# Mutating a nanobody against a DUF523 protein

The target is a DUF523 domain-containing protein from Bacillota.

Target sequence: MILVSACLLGDNCKYNGGNNYTKEIARLKRDIVLPVCPEELGGLLTPRLPAQFDRADGEALLDGRCKVWDAKGNDVTQNFLSGAAKALAMAQRRGVHTAILKERSPSCGVSSVYITERGTAPVVGMGVTAALLKKNGIKVLSDEKLHQWLPLIERDL

Starting nanobody, numbered sequentially along the chain: EVQLQASGGGFVQPGGSLRLSCAASGATFDVYIMGWFRQAPGKEREFVSAILNARAPIHYYADSVKGRFTISRDNSKNTVYLQMNSLRAEDTATYYCAWGLSFDDSKGYDYWGQGTQVTVSS

The two are predicted to dock like this:
């Protein structure tokens, strides 16, 4: 069972109501895929205001060292934390050991995210769900590195 | 079905300390959140602190208690503690523990304990 950011499978759960459909990821057999949108699990609507960390990243958020704000200045930190916890609970219940996550997402970013302090340039860091899954022993894979990991996953299926 | 037993309340002078306990029994999960809420007479129930019970736990606090209260768990992960230091009169309330997958939103908790009274007075 592999946890996958739902937008990569064509689910219209991006903040703007769109998706990030990725053909190679969508070809995985549906009976081994657990689709998750942590932001919707955490109670955010679709569509919704875009959100980003005020500083640092998801690891800092888990430690209480930063917050997530939407574009109108609402504090949505609780929604992001709750969504991450729910994603982890689903992953543990279903025996998930690997997650395929959407890069640069404040929930799912594997190696880069956006922060308000740096404007439109991404910084090195993790989304809050990616960080929580990784801390709990789940291997997190970036959608942007699929050429590196996809052959290995397909060989082991 | 999760059952929660809160204990450890009492009377204490301002500046004093108390330690609350919340023991969980019944169906168990590897990942869950235990939260503490409080309600003073005539006021709404408010969030105090929460801990995500996981291999890498998360500790979360309301701003009003940050630096004075510490949430923790025992090695078995069946009991959660709230260490309350530097207590003030405004900390007087019935303290409730709750179980679920939410942090500061009481509506996201599925099971609630009976509560334990904390009174801070001269």
């Amino acid at each position: 069972m592999i946890l996958v950011s739902a937008c990569l499978l064509g689910d219209n759960c991006k903040y703007n109501g769109g998706n990030n459909y990725t053909k190679e990821i969508a070809r995985l057999k549906r009976d081994i895929v657990l689709p998750v949108c942590p932001e919707e699990l955490g109670g955010l609507l679709t569509p919704r205001l875009p959100a980003q960390f005020d500083r640092a990243d998801g690891e800092a958020l888990l430690d209480g060292r930063c917050k997530v704000w939407d574009a109108k200045g609402n504090d949505v930190t609780q929604n992001f934390l709750s969504g991450a916890a729910k994603a982890l609970a689903m992953a543990q219940r279903r025996g998930v050991h690997t997650a395929i996550l959407k890069e640069r997402s404040p929930s799912c970013g594997v190696s880069s995210v956006y922060i308000t302090e740096r404007g439109t340039a991404p910084v090195v860091g993790m989304g809050v769900t990616a960080a929580l899954l990784k801390k709990n022993g789940i291997k997190v894979l970036s959608d942007e590195k699929l050429h590196q990991w996809l052959p290995l996953i397909e060989r082991d299926l | 079905e999760v059952q929660l037993q809160a204990s450890g309340g009492g009377f204490v002078q301002p500046g004093g300390s108390l330690r609350l306990s919340c023991a969980a029994s019944g169906a168990t999960f590897d990942v869950y959140i235990m939260g503490w809420f409080r309600q003073a007479p005539g006021k709404e129930r408010e969030f105090v602190s929460a801990i995500l019970n996981a291999r890498a736990p998360i500790h979360y606090y309301a701003d009003s208690v940050k630096g004075r209260f510490t949430i923790s768990r025992d090695n078995s992960k069946n009991t959660v503690y709230l260490q309350m230091n530097s207590l003030r009169a405004e900390d007087t309330a019935t303290y409730y523990c709750a179980w679920g997958l939410s942090f500061d939103d009481s509506k996201g908790y599925d099971y609630w304990g009976q509560g334990t009274q904390v009174t801070v007075s001269s």

All structures and binding effects here are computed rather than measured, and they may be mistaken.

## 1. F103G

In the nanobody's CDR3, F103 rests against the target's helical residues L81 and S82. F103G is a predicted loss for binding, so the starting design remains the current lead. The mutant has no reliable bound model. Glycine removes the ring and loosens the backbone, which probably costs both the cover over L81 and some of the loop's order.

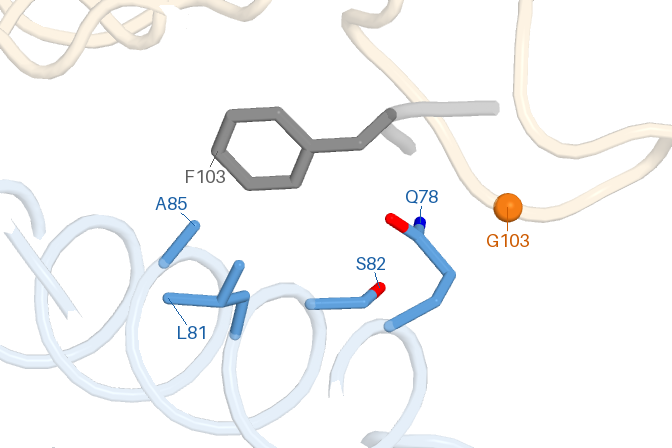
F103G laid onto the earlier pose near target Q78, L81, S82 and A85, with the old side chain in gray, the new in orange and target residues in blue. In every panel, a dashed line is a polar contact in that particular model; some don't hold up in repeat predictions, and the text doesn't count them.

## 2. I58V/D104L

I58 in CDR2 touches target L62 and L132, while D104 in CDR3 lies against target Q78 and hydrogen-bonds to it through the backbone. Following I58V/D104L, the nanobody is predicted to bind much more strongly, and this mutant becomes the current lead.

V58 keeps L62 but leaves L132, and L104 retains the interactions with Q78. Elsewhere, framework Y60 reaches target L62, and the backbone of nanobody D105 bonds to Q78. The binder may be settling into a better fit, though this mutant cannot apportion the credit.

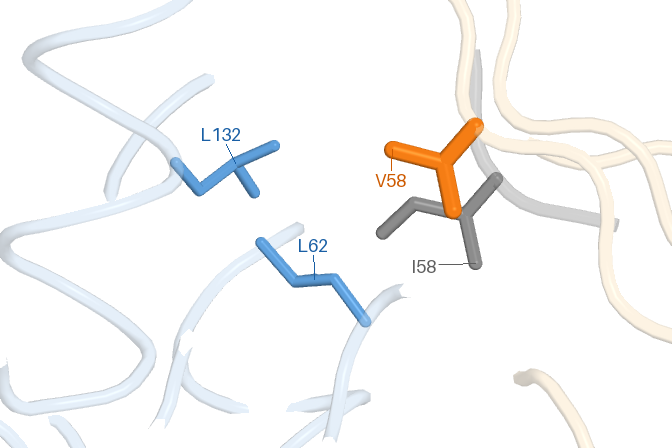
I58V beside target L62 and L132.

## 3. V31N/F103I

V31 in CDR1 contacts target L88, A89 and Q92. F103 in CDR3 now covers target L81 and makes a backbone hydrogen bond to Q78. V31N/F103I likely disfavors complex formation strongly, and the lead is unchanged.

No dependable pose emerges. Asparagine brings a polar amide to a largely nonpolar patch, and isoleucine replaces a flat ring with a branched chain. Either could be responsible.

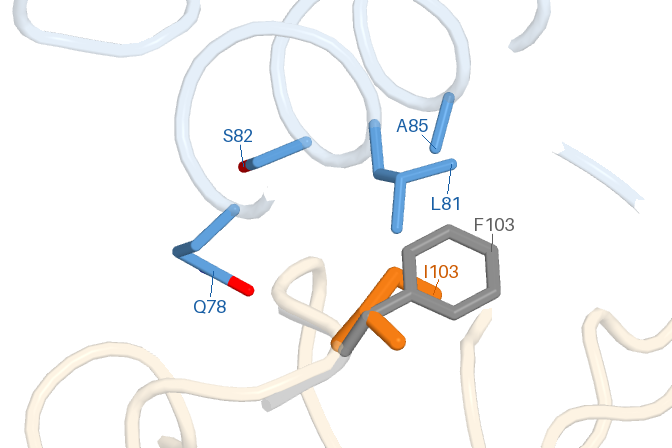
F103I superimposed on the earlier pose, with target Q78, L81, S82 and A85.

## 4. A54I

A54 in CDR2 only grazes target L88 and N136. The A54I mutant is predicted to bind far more weakly than the current lead and is discarded. Its placement on the target is uncertain. Light contact need not mean spare room: isoleucine may be too bulky for this part of the loop.

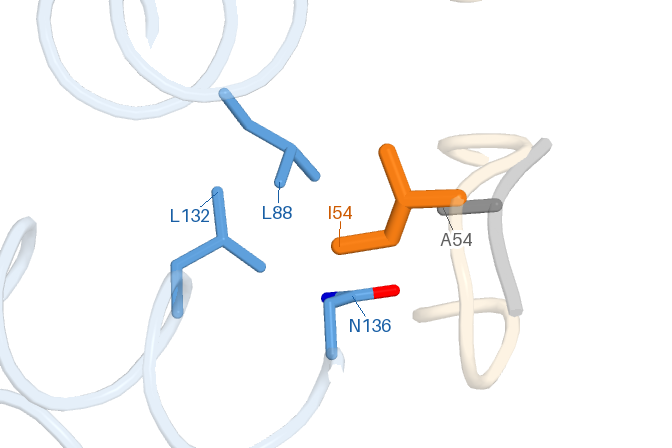
A54I overlaid on the earlier pose, near target L88, L132 and N136.

## 5. L101I

L101 in CDR3 lies along target A85 and K86, with its backbone hydrogen-bonded to S82. L101I is a large predicted loss for binding, and leucine stays. The model yields no trustworthy complex. Because the two residues are isomers, shape is the likely cause: isoleucine branches next to the backbone and may sit poorly against the helix.

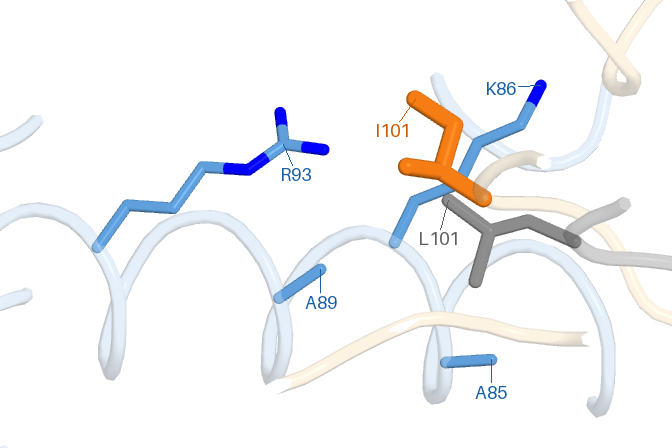
L101I with target A85, K86, A89 and R93.

## 6. R55P/A56R

R55 and A56 in CDR2 both form backbone hydrogen bonds to target N136. R55 also leans on that residue, and A56 on target K135. With R55P/A56R, the nanobody is expected to bind much more weakly, so neither mutation is kept.

The bound arrangement is unresolved. Proline lacks an amide hydrogen and restricts the backbone, while arginine puts bulk and positive charge near K135. Either might disturb the bonding to N136.

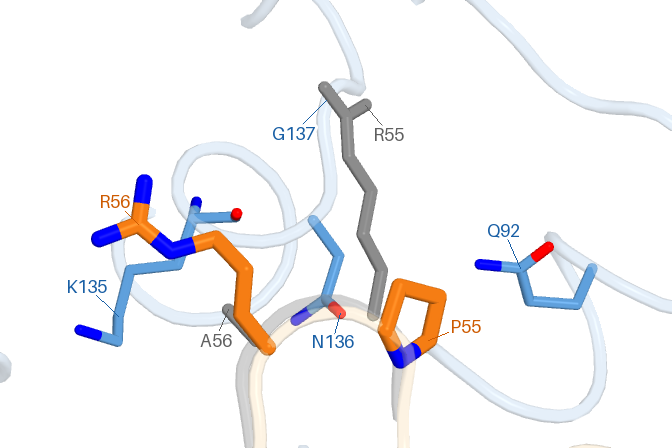
R55P/A56R placed on the earlier pose, with target Q92, K135, N136 and G137.

## 7. F29D

F29 in CDR1 makes no consistent contact with the target. F29D likely favors complex formation, and it joins the current lead. D29 has no lasting contact either, so the interface does not explain the gain. An indirect effect on loop shape or overall charge is possible.

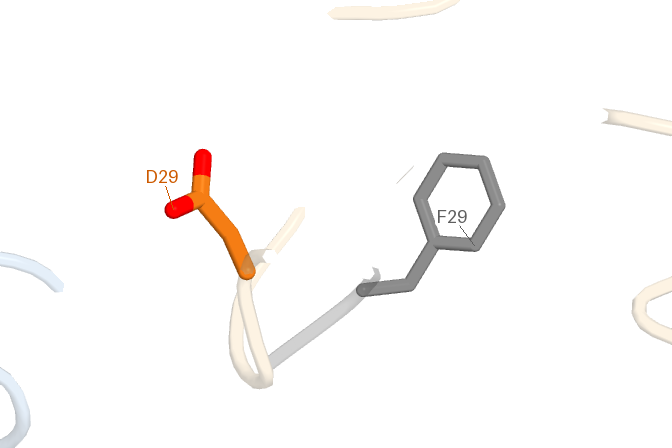
F29D, with no target residue near enough to be drawn.

## 8. V31M

V31 in CDR1 still sits against target L88, A89 and Q92. The V31M mutant is computed to bind far more weakly than the current lead, which keeps its valine. No convincing pose is found. Methionine is nonpolar but longer and more flexible, suggesting that this patch needs a compact side chain as well as a hydrophobic one.

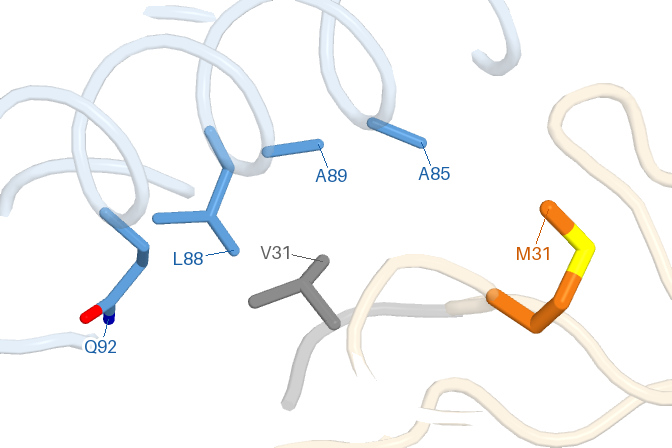
V31M set on the earlier pose, beside target A85, L88, A89 and Q92.

## 9. S102D

S102 in CDR3 hydrogen-bonds to target Q78. S102D is a large predicted loss for binding and is not retained. The mutant cannot be placed with confidence. Aspartate cannot donate a hydrogen bond as the serine hydroxyl can, and its charge may be costly to shield from water here.

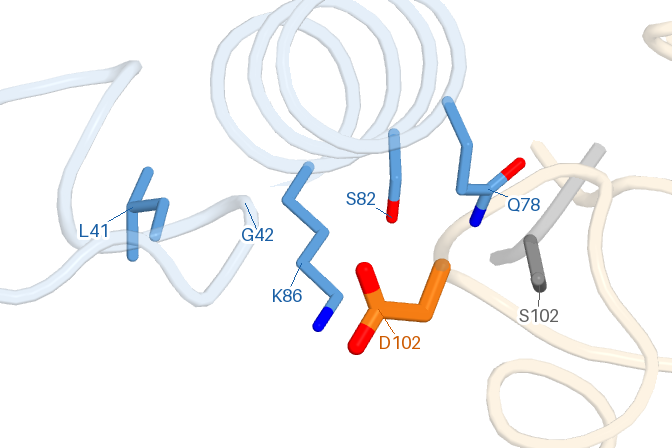
S102D laid onto the earlier pose, with target L41, G42, Q78, S82 and K86.

## 10. L104D

L104 in CDR3 rests on target Q78 and bonds to it through the backbone, and L104D restores the starting residue. Following this reversion, the nanobody is predicted to bind much more weakly, so L104 stays.

The mutant lacks a reliable pose. This comparison isolates position 104 and suggests that D104L contributed to the gain in mutant 2, although the lead now also carries D29. Leucine may pack against the glutamine more readily than a charged group does.

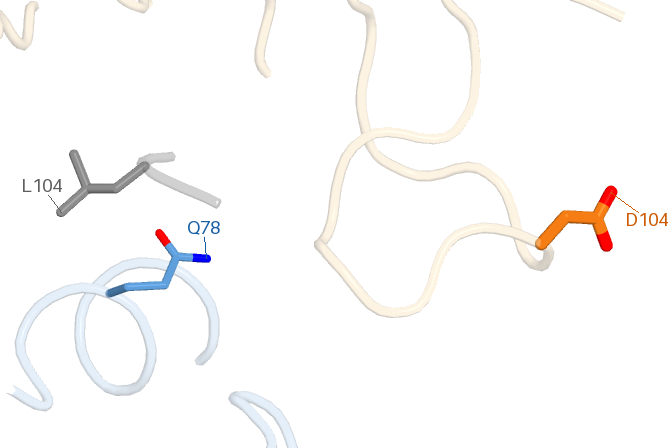
L104D superimposed on the earlier pose, next to target Q78.

## 11. I33V

I33 in CDR1 just brushes target A85. I33V likely favors complex formation and is carried forward in the current lead. V33 touches A85 just as lightly, so the contacts offer no explanation. Removing a methylene group may give the neighboring loops room to settle.

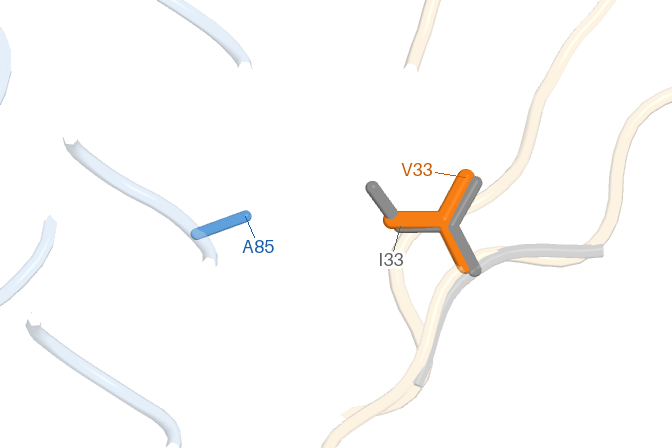
I33V near target A85.

## 12. V58F/D105S

V58 in CDR2 contacts target L62, while D105 in CDR3 lies against target Q78 and forms a backbone hydrogen bond with it. The V58F/D105S mutant is predicted to bind far more weakly than the current lead and is set aside.

F58 reaches both L62 and L132, and S105 preserves the interactions with Q78, but nanobody R55 stops packing against target N136. The ring may displace CDR2, or the aspartate side chain may matter. Touching more of the target evidently does not ensure a better prediction.

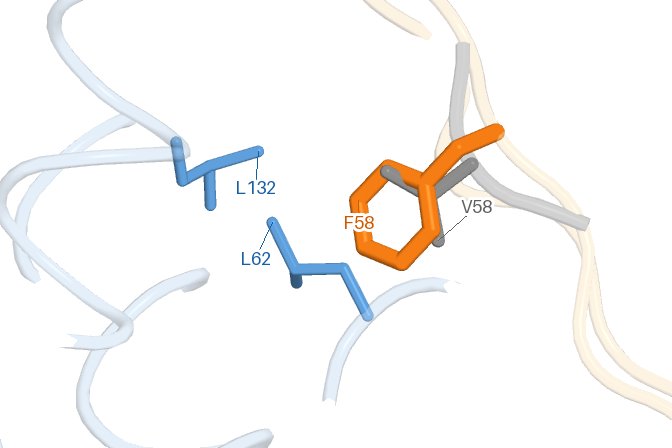
V58F beside target L62 and L132.

## 13. V31M

The mutation from mutant 8 recurs, now with V33 in the nanobody, while V31 retains its contacts with target L88, A89 and Q92. V31M is again a large predicted loss for binding and is dropped. Once more there is no dependable pose, so shortening residue 33 apparently does not make room for methionine.

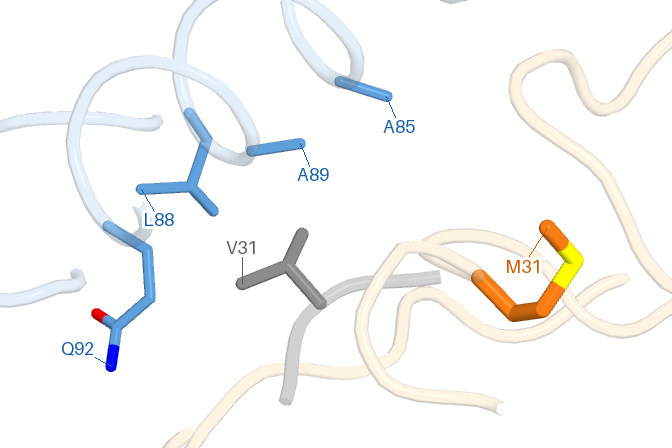
V31M overlaid on the earlier pose, with target A85, L88, A89 and Q92.

## 14. L52M/F103L

L52 in CDR2 meets target L132. F103 in CDR3 covers target L81 and bonds through its backbone to Q78. After L52M/F103L, the nanobody is expected to bind much more weakly, and the lead stands.

The modelled complex is unreliable. Both replacements are hydrophobic, which points to shape, though their effects cannot be separated. Every mutant lacking the ring at 103 has fared worse, but only F103G tests that position alone.

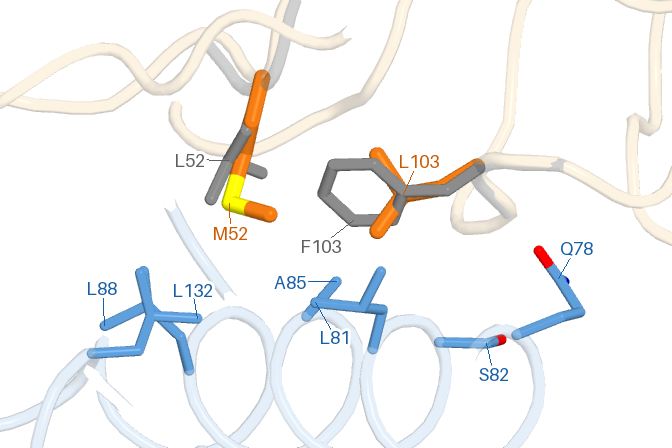
F103L and L52M among target Q78, L81, S82, A85, L88 and L132.

## 15. L52F/L101F

L52 in CDR2 touches target L132, and L101 in CDR3 now spans target A85, K86 and A89, with its backbone bonded to S82. L52F/L101F likely disfavors complex formation by a wide margin, so both leucines remain.

F52 adds contacts with A85 and L88, while F101 loses A85 and keeps the rest. Nanobody V58 gains target K135, and R55 no longer leans on N136. The rings may crowd the same helix and shift CDR2, but neither can be blamed individually.

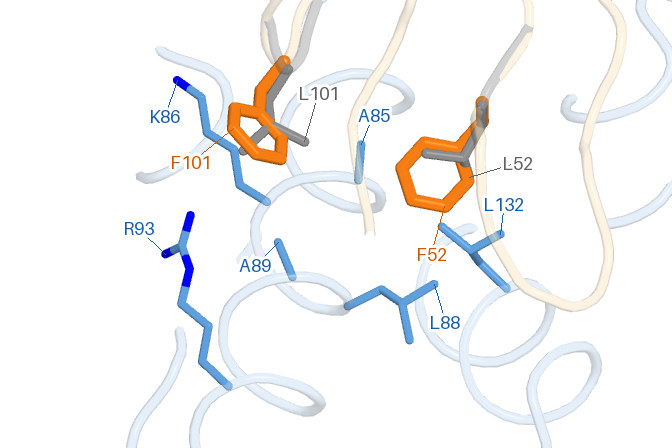
L101F and L52F with target A85, K86, L88, A89, R93 and L132.

## 16. P57V/L101V

P57 in CDR2 scarcely reaches target K135, whereas L101 in CDR3 contacts target A85, K86 and A89 and bonds to S82. The P57V/L101V mutant is computed to bind far more weakly than the current lead and is not adopted.

V57 remains marginal to the interface. V101 loses A89 and the hydrogen bond to S82, while nanobody F103 picks up A85. Valine is short and branches like isoleucine, consistent with mutant 5, although losing the rigid proline could also contribute.

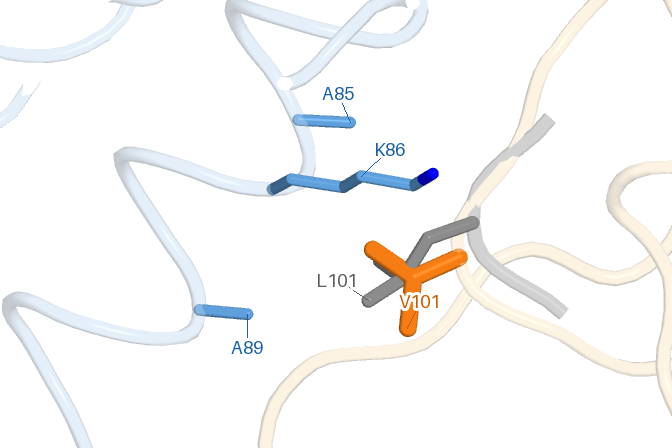
L101V against target A85, K86 and A89.

## 17. D105L

D105 in CDR3 packs against target Q78 and forms a backbone hydrogen bond to it. D105L is a large predicted loss for binding, and aspartate is retained.

L105 only skims Q78 and L81. Nanobody F103 gains target A85, but R55 loses its packing on N136, Y60 leaves G64, and L101 loses its bond to S82. Such scattered changes suggest that the whole binder shifts. Aspartate may help hold CDR3 in shape, which would also fit the result for V58F/D105S.

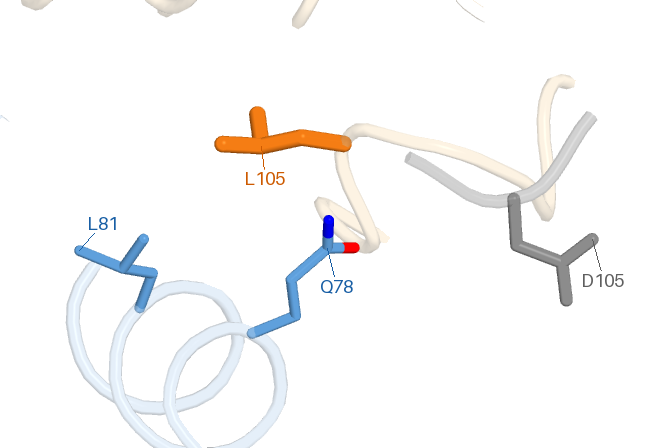
D105L near target Q78 and L81, with the old binder laid onto the new pose.

## 18. L101Q

L101 in CDR3 lies across target A85, K86 and A89, its backbone bonded to S82. Following L101Q, the nanobody is predicted to bind much more weakly, and the lead is unchanged.

Q101 keeps the hydrogen bond and K86 but loses both alanines. Together with the isoleucine, phenylalanine and valine mutants, this suggests that the site needs both the shape and the nonpolar surface of leucine.

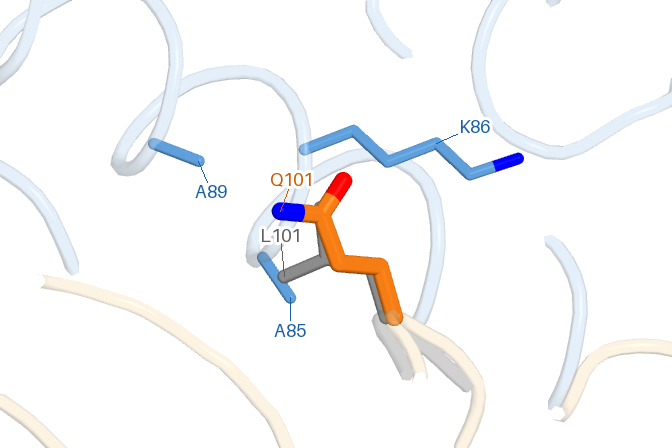
L101Q with target A85, K86 and A89.

## What the predictions favor

The best design is mutant 11, which carries F29D/I33V/I58V/D104L. It has a confidently modelled interface and is predicted to bind much more strongly than the starting nanobody.

Final sequence: EVQLQASGGGFVQPGGSLRLSCAASGATDDVYVMGWFRQAPGKEREFVSAILNARAPVHYYADSVKGRFTISRDNSKNTVYLQMNSLRAEDTATYYCAWGLSFLDSKGYDYWGQGTQVTVSS

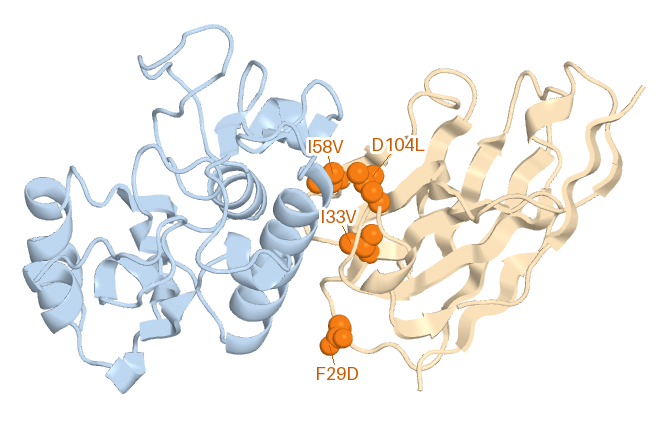
The final complex, with the target in pale blue, the nanobody in pale orange and the side chains that differ from the start as orange spheres.

The predictions favor a binder whose CDR3 follows the target helix running from T77 to Q92. Nanobody L101 covers A85, K86 and A89 and bonds to S82, aromatic F103 covers L81, and nonpolar L104 rests on T77 and Q78. Target Q78 is the polar anchor, hydrogen-bonding to the small, neutral S102 and to the backbone of residues 103 to 105, where aspartate is preferred at 105. A compact valine at nanobody position 31 suits target L88, A89 and Q92.

In CDR2, L52 and V58 meet the target leucines L132 and L62, while the backbone of R55 and A56 bonds to N136. These side-chain preferences are less certain because they were only tested in pairs. Framework Y60 contacts target L62, G64 and L81, and K66 bonds to the backbone of G64, though neither was mutated. D29 and V33 appear to help indirectly.

The models argue against longer or bulkier residues at nanobody positions 31 and 54, aspartate at 102 or 104, glycine at 103, leucine at 105 and every tested replacement of L101. Above all, they favor closely fitted nonpolar side chains that leave the backbone hydrogen bonds to target Q78, S82 and N136 intact.